# Side-chain swaps in a minibinder against UPF0225 protein CJA_3807

A phenylalanine projects from a helix of UPF0225 protein CJA_3807, from Pseudomonadota, into a binding site otherwise made of strands and loops. An 80-residue minibinder was modelled with its first helix across this site. Every structure and outcome described here came from computation, and none was measured in an experiment.

Target sequence: MNNLLCPCGSRLNYSICCQPLHQGTPAANPEALMRSRYSAFVLRLGDYLLQSWHSSTRPISLSLENSPDWRGLQVLSASQQQDHGKVHFRAVYREGTHWGFLQEESDFVREQGHWYYLHGTTREGQLKPGRNDPCLCGSGRKFKLCCG

Starting binder: GEKIIYLEMLDGEIIEVSERRANFYMHFLFAELAQKVEEMGFEEEERVKELLEILRSAKDFETFEKAYRELVAVVKKLKQ

The predicted pose of the binder on its target:
Amino acid sequence: MNNLLCPCGSRLNYSICCQPLHQGTPAANPEALMRSRYSAFVLRLGDYLLQSWHSSTRPISLSLENSPDWRGLQVLSASQQQDHGKVHFRAVYREGTHWGFLQEESDFVREQGHWYYLHGTTREGQLKPGRNDPCLCGSGRKFKLCCG
Amino acid sequence: GEKIIYLEMLDGEIIEVSERRANFYMHFLFAELAQKVEEMGFEEEERVKELLEILRSAKDFETFEKAYRELVAVVKKLKQ
């Protein structure tokens, strides 16, 4: 388990990628926090998600029972200016034989040495990969040879 | 098929929310709405505060959706 690749798609093992952040190491930058939160959604680490969510926008409780079956993460851009960060990402999920995505332009804030998710512009949509397209999971394999 | 719920955002954009994922998605819609209301300076209006609390504590999308639509209407009226 701890020798498996991190769910966030960094190509690092979980034990040296997101696990330290889940165990209390502060994220070095907004992208690292966003990746750790994606991994937490995959692993259903609800307490970590609430703790890393800024209190001004944090829900009282987080419903993970209806979470998508996340299958890949693509970070499209990331930037930081002082204690503010932005990350634009697409997360893909599978639902039976269908594929969807959630795409968000997220804002982050750093307070007392810790990055927090603040809010974002979130949209979802559907995907229909062709058999010979690159797989949506990010493996680099053709869809028919990977998730198809 | 999958049932789609259509919501109007504070800027007038219409977004689609899948009913199947709505209970998950509402957490992010709340975060977005709360921040936008604060940026507009309406977060201290009494009815706005009440509606934001309903949204923050909602346990299902049906409750969330009703409060959401009312909040958007209230904010639009305040902008006039």

Each variant was made from the best design so far and compared with it. All swaps were in the binder.

## Y25->M

Here Y25->M raised predicted binding by a large margin and was carried forward. On the binder's first helix, Y25 had rested against target T122 and hydrogen-bonded to its backbone. Methionine kept the packing without the hydrogen bond, which suggests that a flexible, nonpolar chain fitted this strand better than a rigid ring.

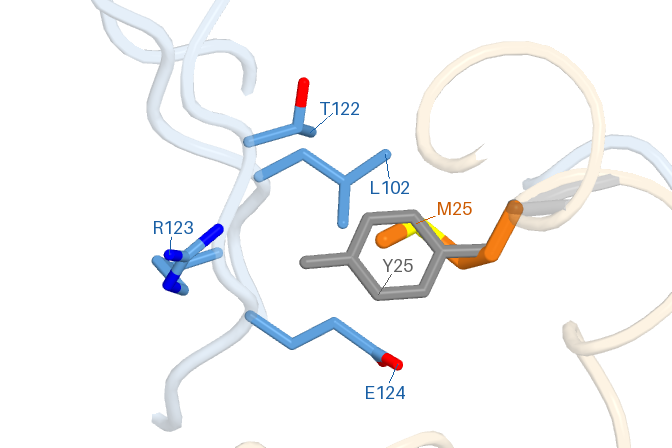
Y25->M beside target L102, T122, R123 and E124, with the old side chain in gray, the new one in orange and target residues in blue. In every panel, a dashed line is a polar contact in that particular model; the text follows the consensus of the predictions, so the two can differ.

## I15->K

Computationally, the binder carrying I15->K bound comparably to the best design so far, which stayed in place. On the second strand, I15 had leaned on target R123, whereas lysine hydrogen-bonded to the backbone and side chain of target T122. Binder E13 and E32 lost their salt bridges to R123, so gains and losses may have cancelled.

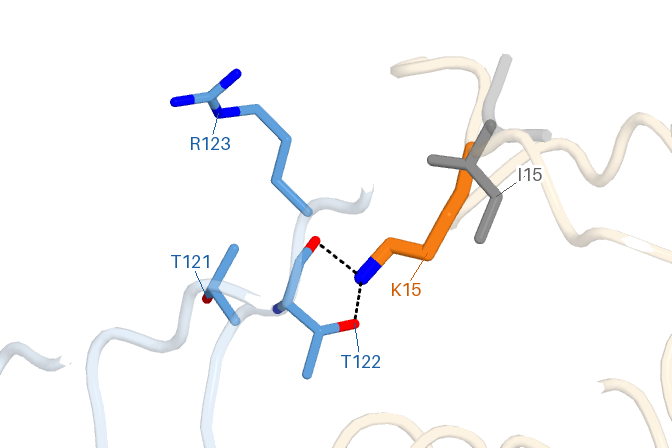
I15->K beside target T121, T122 and R123.

## E62->D

E62->D was likely a wash for predicted binding and was not kept. This position lay on the binder's third helix, where neither acid made lasting contact with the target. The swap shortened the side chain but preserved its charge.

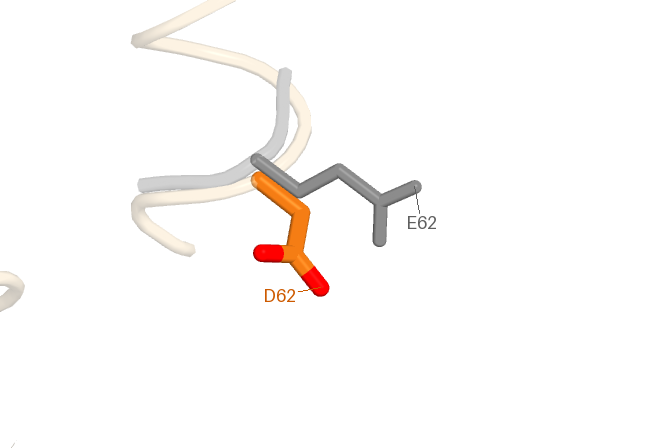
E62->D, with no target residue near enough to draw.

## E38->K + E53->M

When E38->K + E53->M went into the binder, predicted affinity rose, and both swaps were carried forward. Position 38 on the first helix and position 53 on the second had no stable target contact before or after, so contacts did not explain the gain. The pair made the binder less negative, which may have mattered, but neither swap was tested alone.

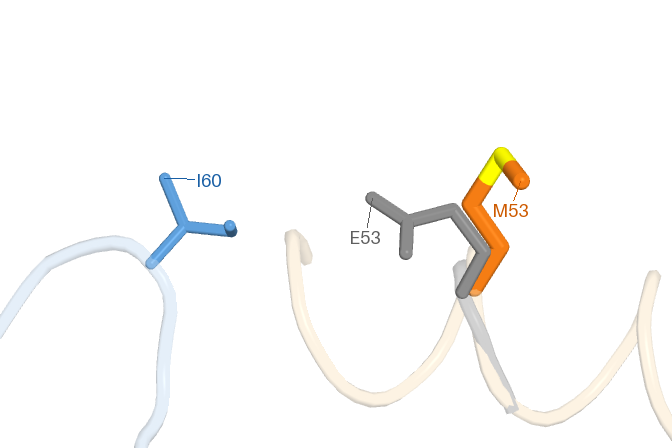
E53->M near target I60.

## E13->D + A31->N

Introducing E13->D + A31->N lowered computed affinity, and the pair was dropped. On the second strand, D13 preserved the salt bridge to target R123. On the first helix, A31 had nestled against target T57 and H119. Asparagine still met H119 and added hydrogen bonds to target W53 and the T57 backbone.

Meanwhile, binder F30 lost its contact with target T57, and binder R56 lost those with target P59 and the S56 backbone. A larger residue at 31 may have pushed its neighbors off this loop, although its effect was not isolated.

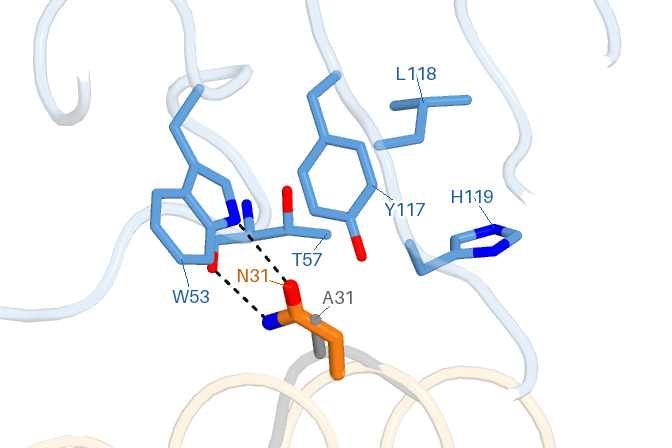
A31->N among target W53, T57, Y117, L118 and H119.

## M25->L

Modelling M25->L suggested essentially unchanged binding, so methionine stayed. Where M25 had lain against target T122, leucine lay against target L102 and E124. The two side chains are nonpolar and similar in size, and the surface apparently accepted either.

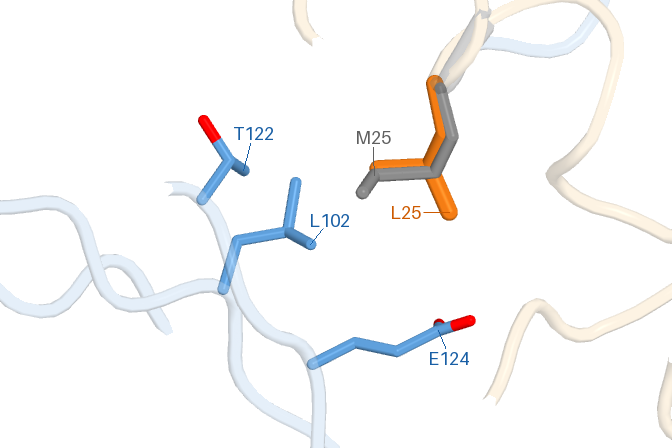
M25->L beside target L102, T122 and E124.

## M25->T

Here M25->T lowered predicted binding and was set aside. Threonine gave up the packing against target T122 and only grazed target E124. Being short, polar and branched near the backbone, it probably could not cover the strand surface. Together with tyrosine and leucine, it pointed to a preference for a medium-sized, nonpolar side chain.

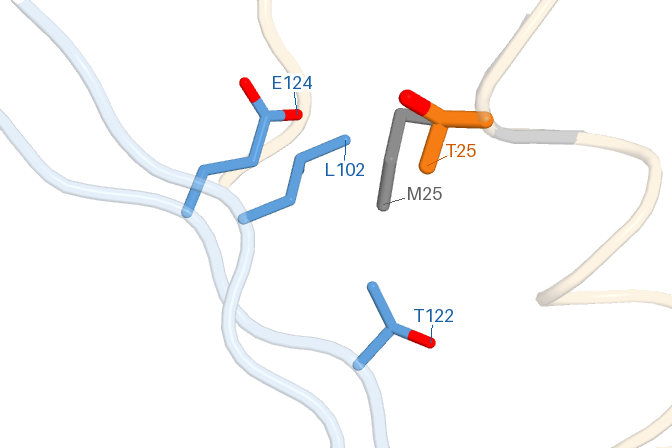
M25->T beside target L102, T122 and E124.

## R20->K

Computationally, the binder carrying R20->K bound about as well as the best design so far, and arginine was retained. From a binder loop, R20 had packed against target E95 and formed a salt bridge with it. Lysine merely brushed target N66 and E95. That bridge seemed to be worth little, perhaps because lysine kept the positive charge nearby.

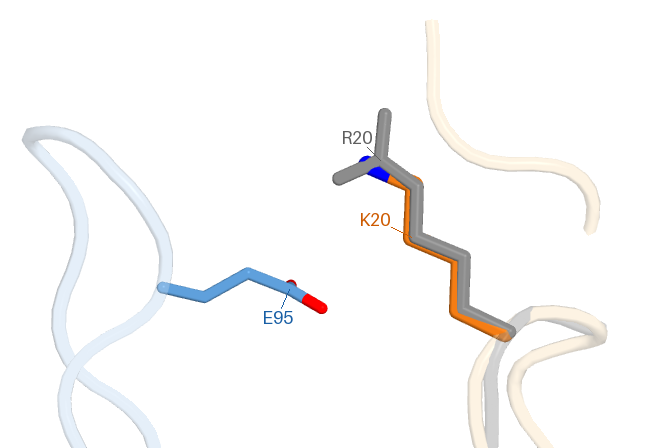
R20->K beside target E95.

## M9->K + I15->K

M9->K + I15->K was likely an improvement in predicted binding, and both swaps were carried forward. On the first strand, position 9 exchanged a glancing contact with target R123 for one with T121. K15 again traded packing against R123 for hydrogen bonds to target T122.

Elsewhere, binder M25 gained packing against target E124, binder H27 reached target W53, and binder E32 hydrogen-bonded to target T121. The salt bridges from binder E13 and E32 to R123 disappeared, as did the backbone hydrogen bond between binder S18 and target E124. I15->K alone had been neutral in an earlier design, so the gain may have come from K9 or from the combination.

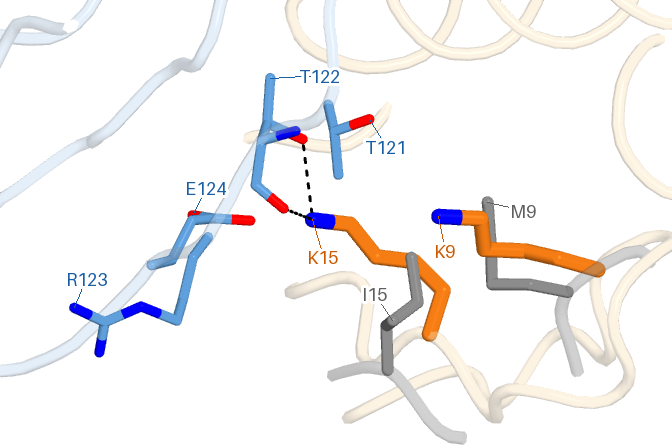
M9->K + I15->K near target T121, T122, R123 and E124.

## E16->H + A31->L

When E16->H + A31->L went into the binder, predicted affinity fell sharply, and the variant was discarded. E16, on the second strand, had only skimmed target E124, while A31 had sat against target T57 and H119. The new complex could not be placed reliably, leaving its contacts unknown. Crowding by leucine would fit the earlier result with asparagine, but H16 could also have contributed.

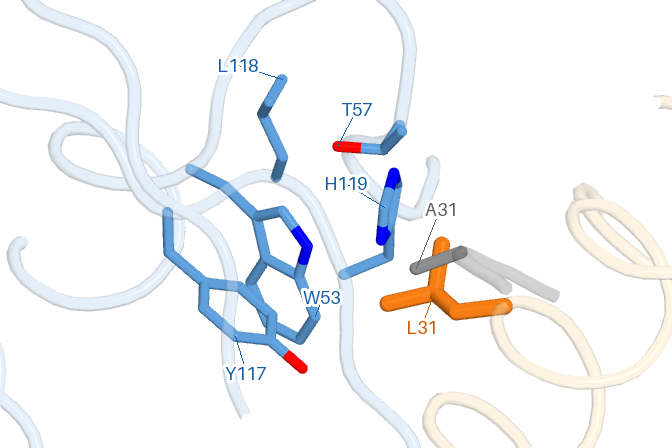
A31->L with target W53, T57, Y117, L118 and H119.

## F24->Y + Q35->M

Introducing F24->Y + Q35->M into the first helix lowered modelled affinity, and neither swap was kept. Like F24, tyrosine contacted target F41, P68 and W70. M35 kept glutamine's contacts with target L118 and H119 and added T57, while binder M25 lost touch with target E124. Placing a hydroxyl among nonpolar residues can be costly, though either swap might have caused the decline.

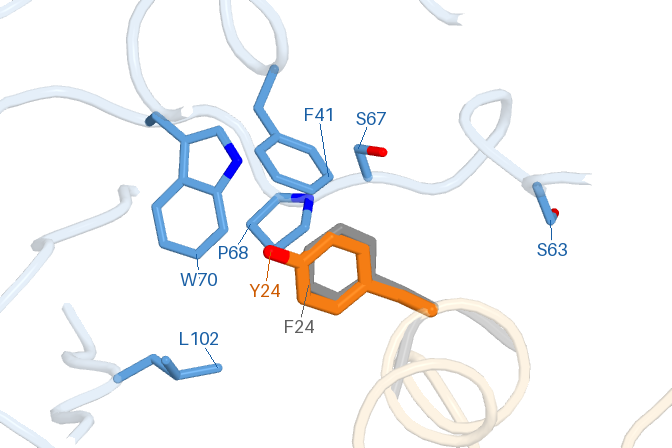
F24->Y among target F41, S63, S67, P68, W70 and L102.

## R56->A + S57->I

Modelling R56->A + S57->I suggested poorer binding, so the second helix was left as it was. Binder R56 had hydrogen-bonded to the backbone of target S55, S56 and R58 and lain against P59 and I60. Alanine kept the packing and main-chain hydrogen bond with I60 and added a main-chain bond to target S61, but lost the rest.

Position 57 touched target I60 as either serine or isoleucine, and binder F30 gained contact with target P59. The loss of arginine's long reach along the loop was a plausible cause, though untested on its own.

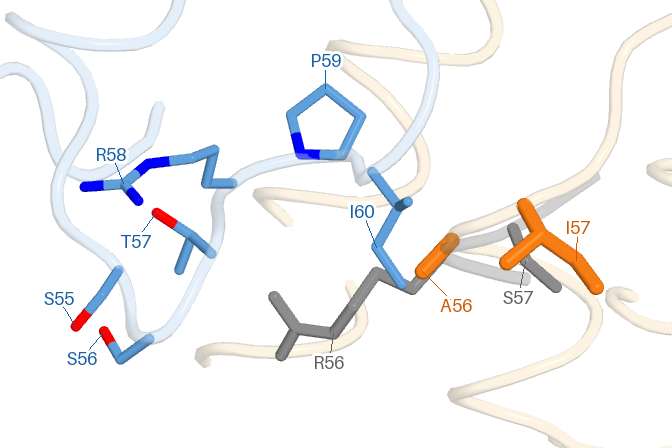
R56->A + S57->I beside target S55, S56, T57, R58, P59 and I60.

## F28->Y + Q35->W

Here F28->Y + Q35->W lowered predicted binding and was dropped. On the first helix, Y28 met the same target residues as F28: F41, W53 and Y117. W35 retained target L118 and H119, reached T57 and hydrogen-bonded to H119. These added contacts did not account for the decline. A hydroxyl in the aromatic cluster, or tryptophan's bulk, may have cost more than they returned.

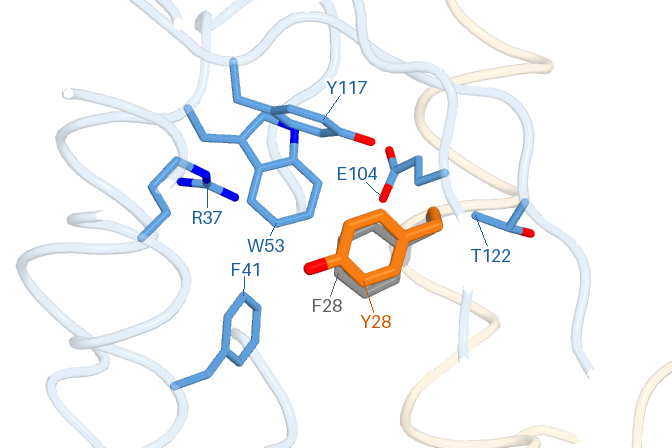
F28->Y among target R37, F41, W53, E104, Y117 and T122.

## N23->T + F24->N

Computationally, the binder carrying N23->T + F24->N bound far less favorably than the best design so far and was discarded. On the first helix, position 23 lost only a faint contact with target S63. Position 24 exchanged its packing against target F41, P68 and W70 for a hydrogen bond to the backbone of target N66. Leaving that nonpolar patch uncovered probably mattered most, and the loss of a like-charge approach between binder E2 and target E95 did not compensate.

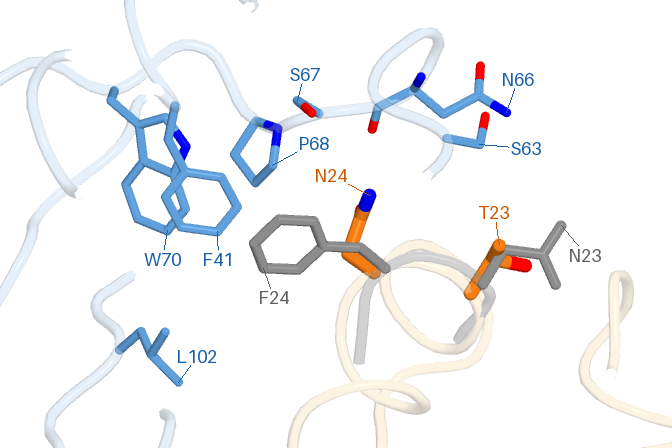
N23->T + F24->N near target F41, S63, N66, S67, P68, W70 and L102.

## F24->V

F24->V was likely a setback for predicted affinity, and phenylalanine stayed. Valine rested against target S67 in place of F41, P68 and W70. This single swap isolated position 24 and suggested that being nonpolar was not enough: the side chain also needed the reach and broad face of a ring.

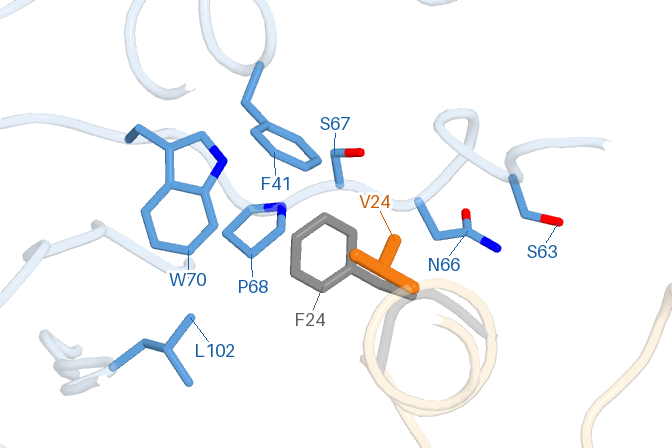
F24->V near target F41, S63, N66, S67, P68, W70 and L102.

## F24->H + F28->Q

When F24->H + F28->Q went into the binder, computed affinity fell steeply, and the pair was rejected. Between them, the phenylalanines had covered target F41, W53, P68, W70 and Y117. No dependable arrangement emerged for the variant, so its contacts could not be read. Making both positions polar presumably removed much of the interface's hydrophobic center.

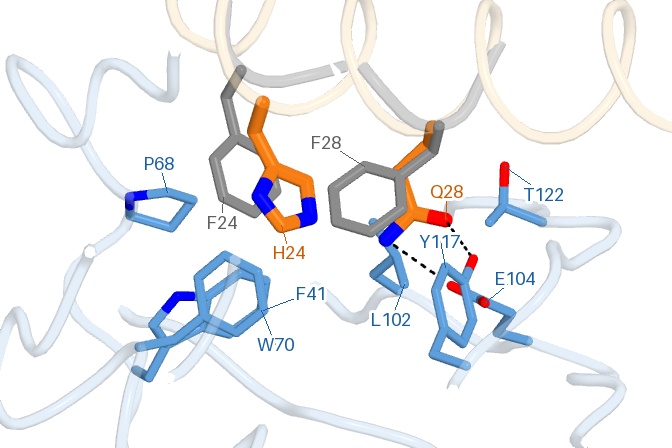
F24->H + F28->Q with target F41, P68, W70, L102, E104, Y117 and T122.

## N23->L + F24->Y

Introducing N23->L + F24->Y lowered predicted affinity, and the variant was set aside. L23 made only light contact with target S63 and N66. Y24 kept target F41, P68 and W70 and added S67 and L102, while binder M25 again lost target E124. Tyrosine had now fared worse with different partner swaps, which strengthened the case against its hydroxyl without proving it.

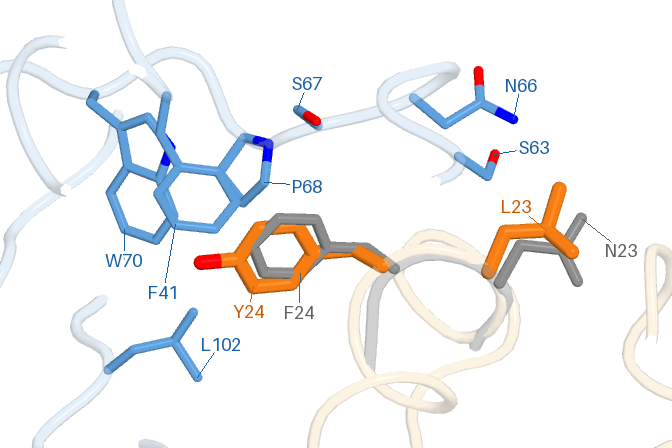
N23->L + F24->Y near target F41, S63, N66, S67, P68, W70 and L102.

## E32->D

Modelling E32->D suggested little change in binding, and glutamate was retained. On the first helix, E32 had hydrogen-bonded to target T121. The shorter aspartate bonded to target H119 instead and sat against G120. This strand apparently offered a polar partner to an acid of either length.

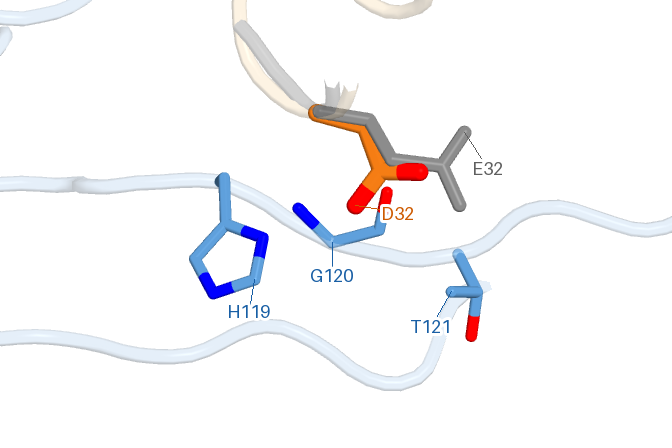
E32->D beside target H119, G120 and T121.

## S57->A

Here S57->A kept predicted binding roughly steady and was not adopted. Serine had packed against target I60, which alanine scarcely reached. The serine hydroxyl thus seemed dispensable. That fitted the idea that R56 mattered more in the earlier pair, although isoleucine at 57 could have carried a cost of its own.

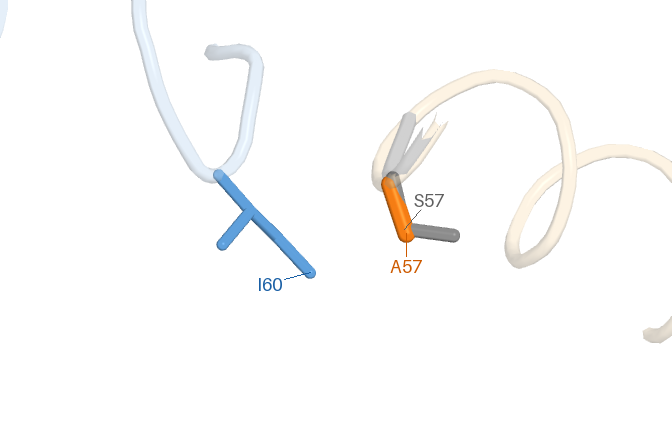
S57->A beside target I60.

## The final design

The best design overall carried Y25->M + E38->K + E53->M + M9->K + I15->K. It was predicted to bind far better than the start, and its interface was modelled with confidence.

Final binder: GEKIIYLEKLDGEIKEVSERRANFMMHFLFAELAQKVKEMGFEEEERVKELLMILRSAKDFETFEKAYRELVAVVKKLKQ

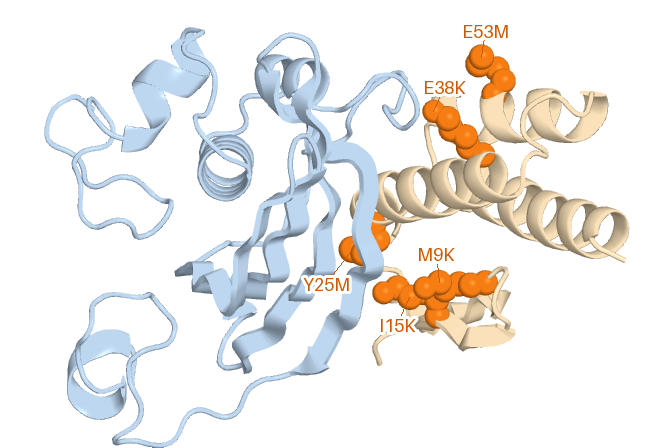
The whole final complex, with the target in pale blue, the binder in pale orange and side chains that differ from the start as orange spheres.

## What this target wants from a binder

The predictions favored a helix presenting phenylalanines at binder positions 24 and 28, the first against target F41, P68 and W70 and the second against target F41, W53 and Y117. Beside them, binder position 25 did best with methionine or leucine. Position 31 appeared to need a small residue such as alanine against target T57 and H119, although the evidence for positions 28 and 31 came only from paired swaps.

Around that center, the favored design had binder H27 and R56 along the target loop containing P59, and binder Q35 against target L118 and H119. It also carried lysines at 9 and 15, and K38 with M53, each beneficial as a pair. Binder positions 20, 32, 57 and 62 tolerated conservative swaps.

The predictions argued against smaller or more polar replacements for the phenylalanines, including tyrosine, and against tyrosine or threonine at 25. Variants with larger residues at 31, methionine or tryptophan at 35, or alanine at 56 also fared worse. Extra hydrogen bonds were a poor guide to predicted affinity, particularly when they came at the expense of close nonpolar packing.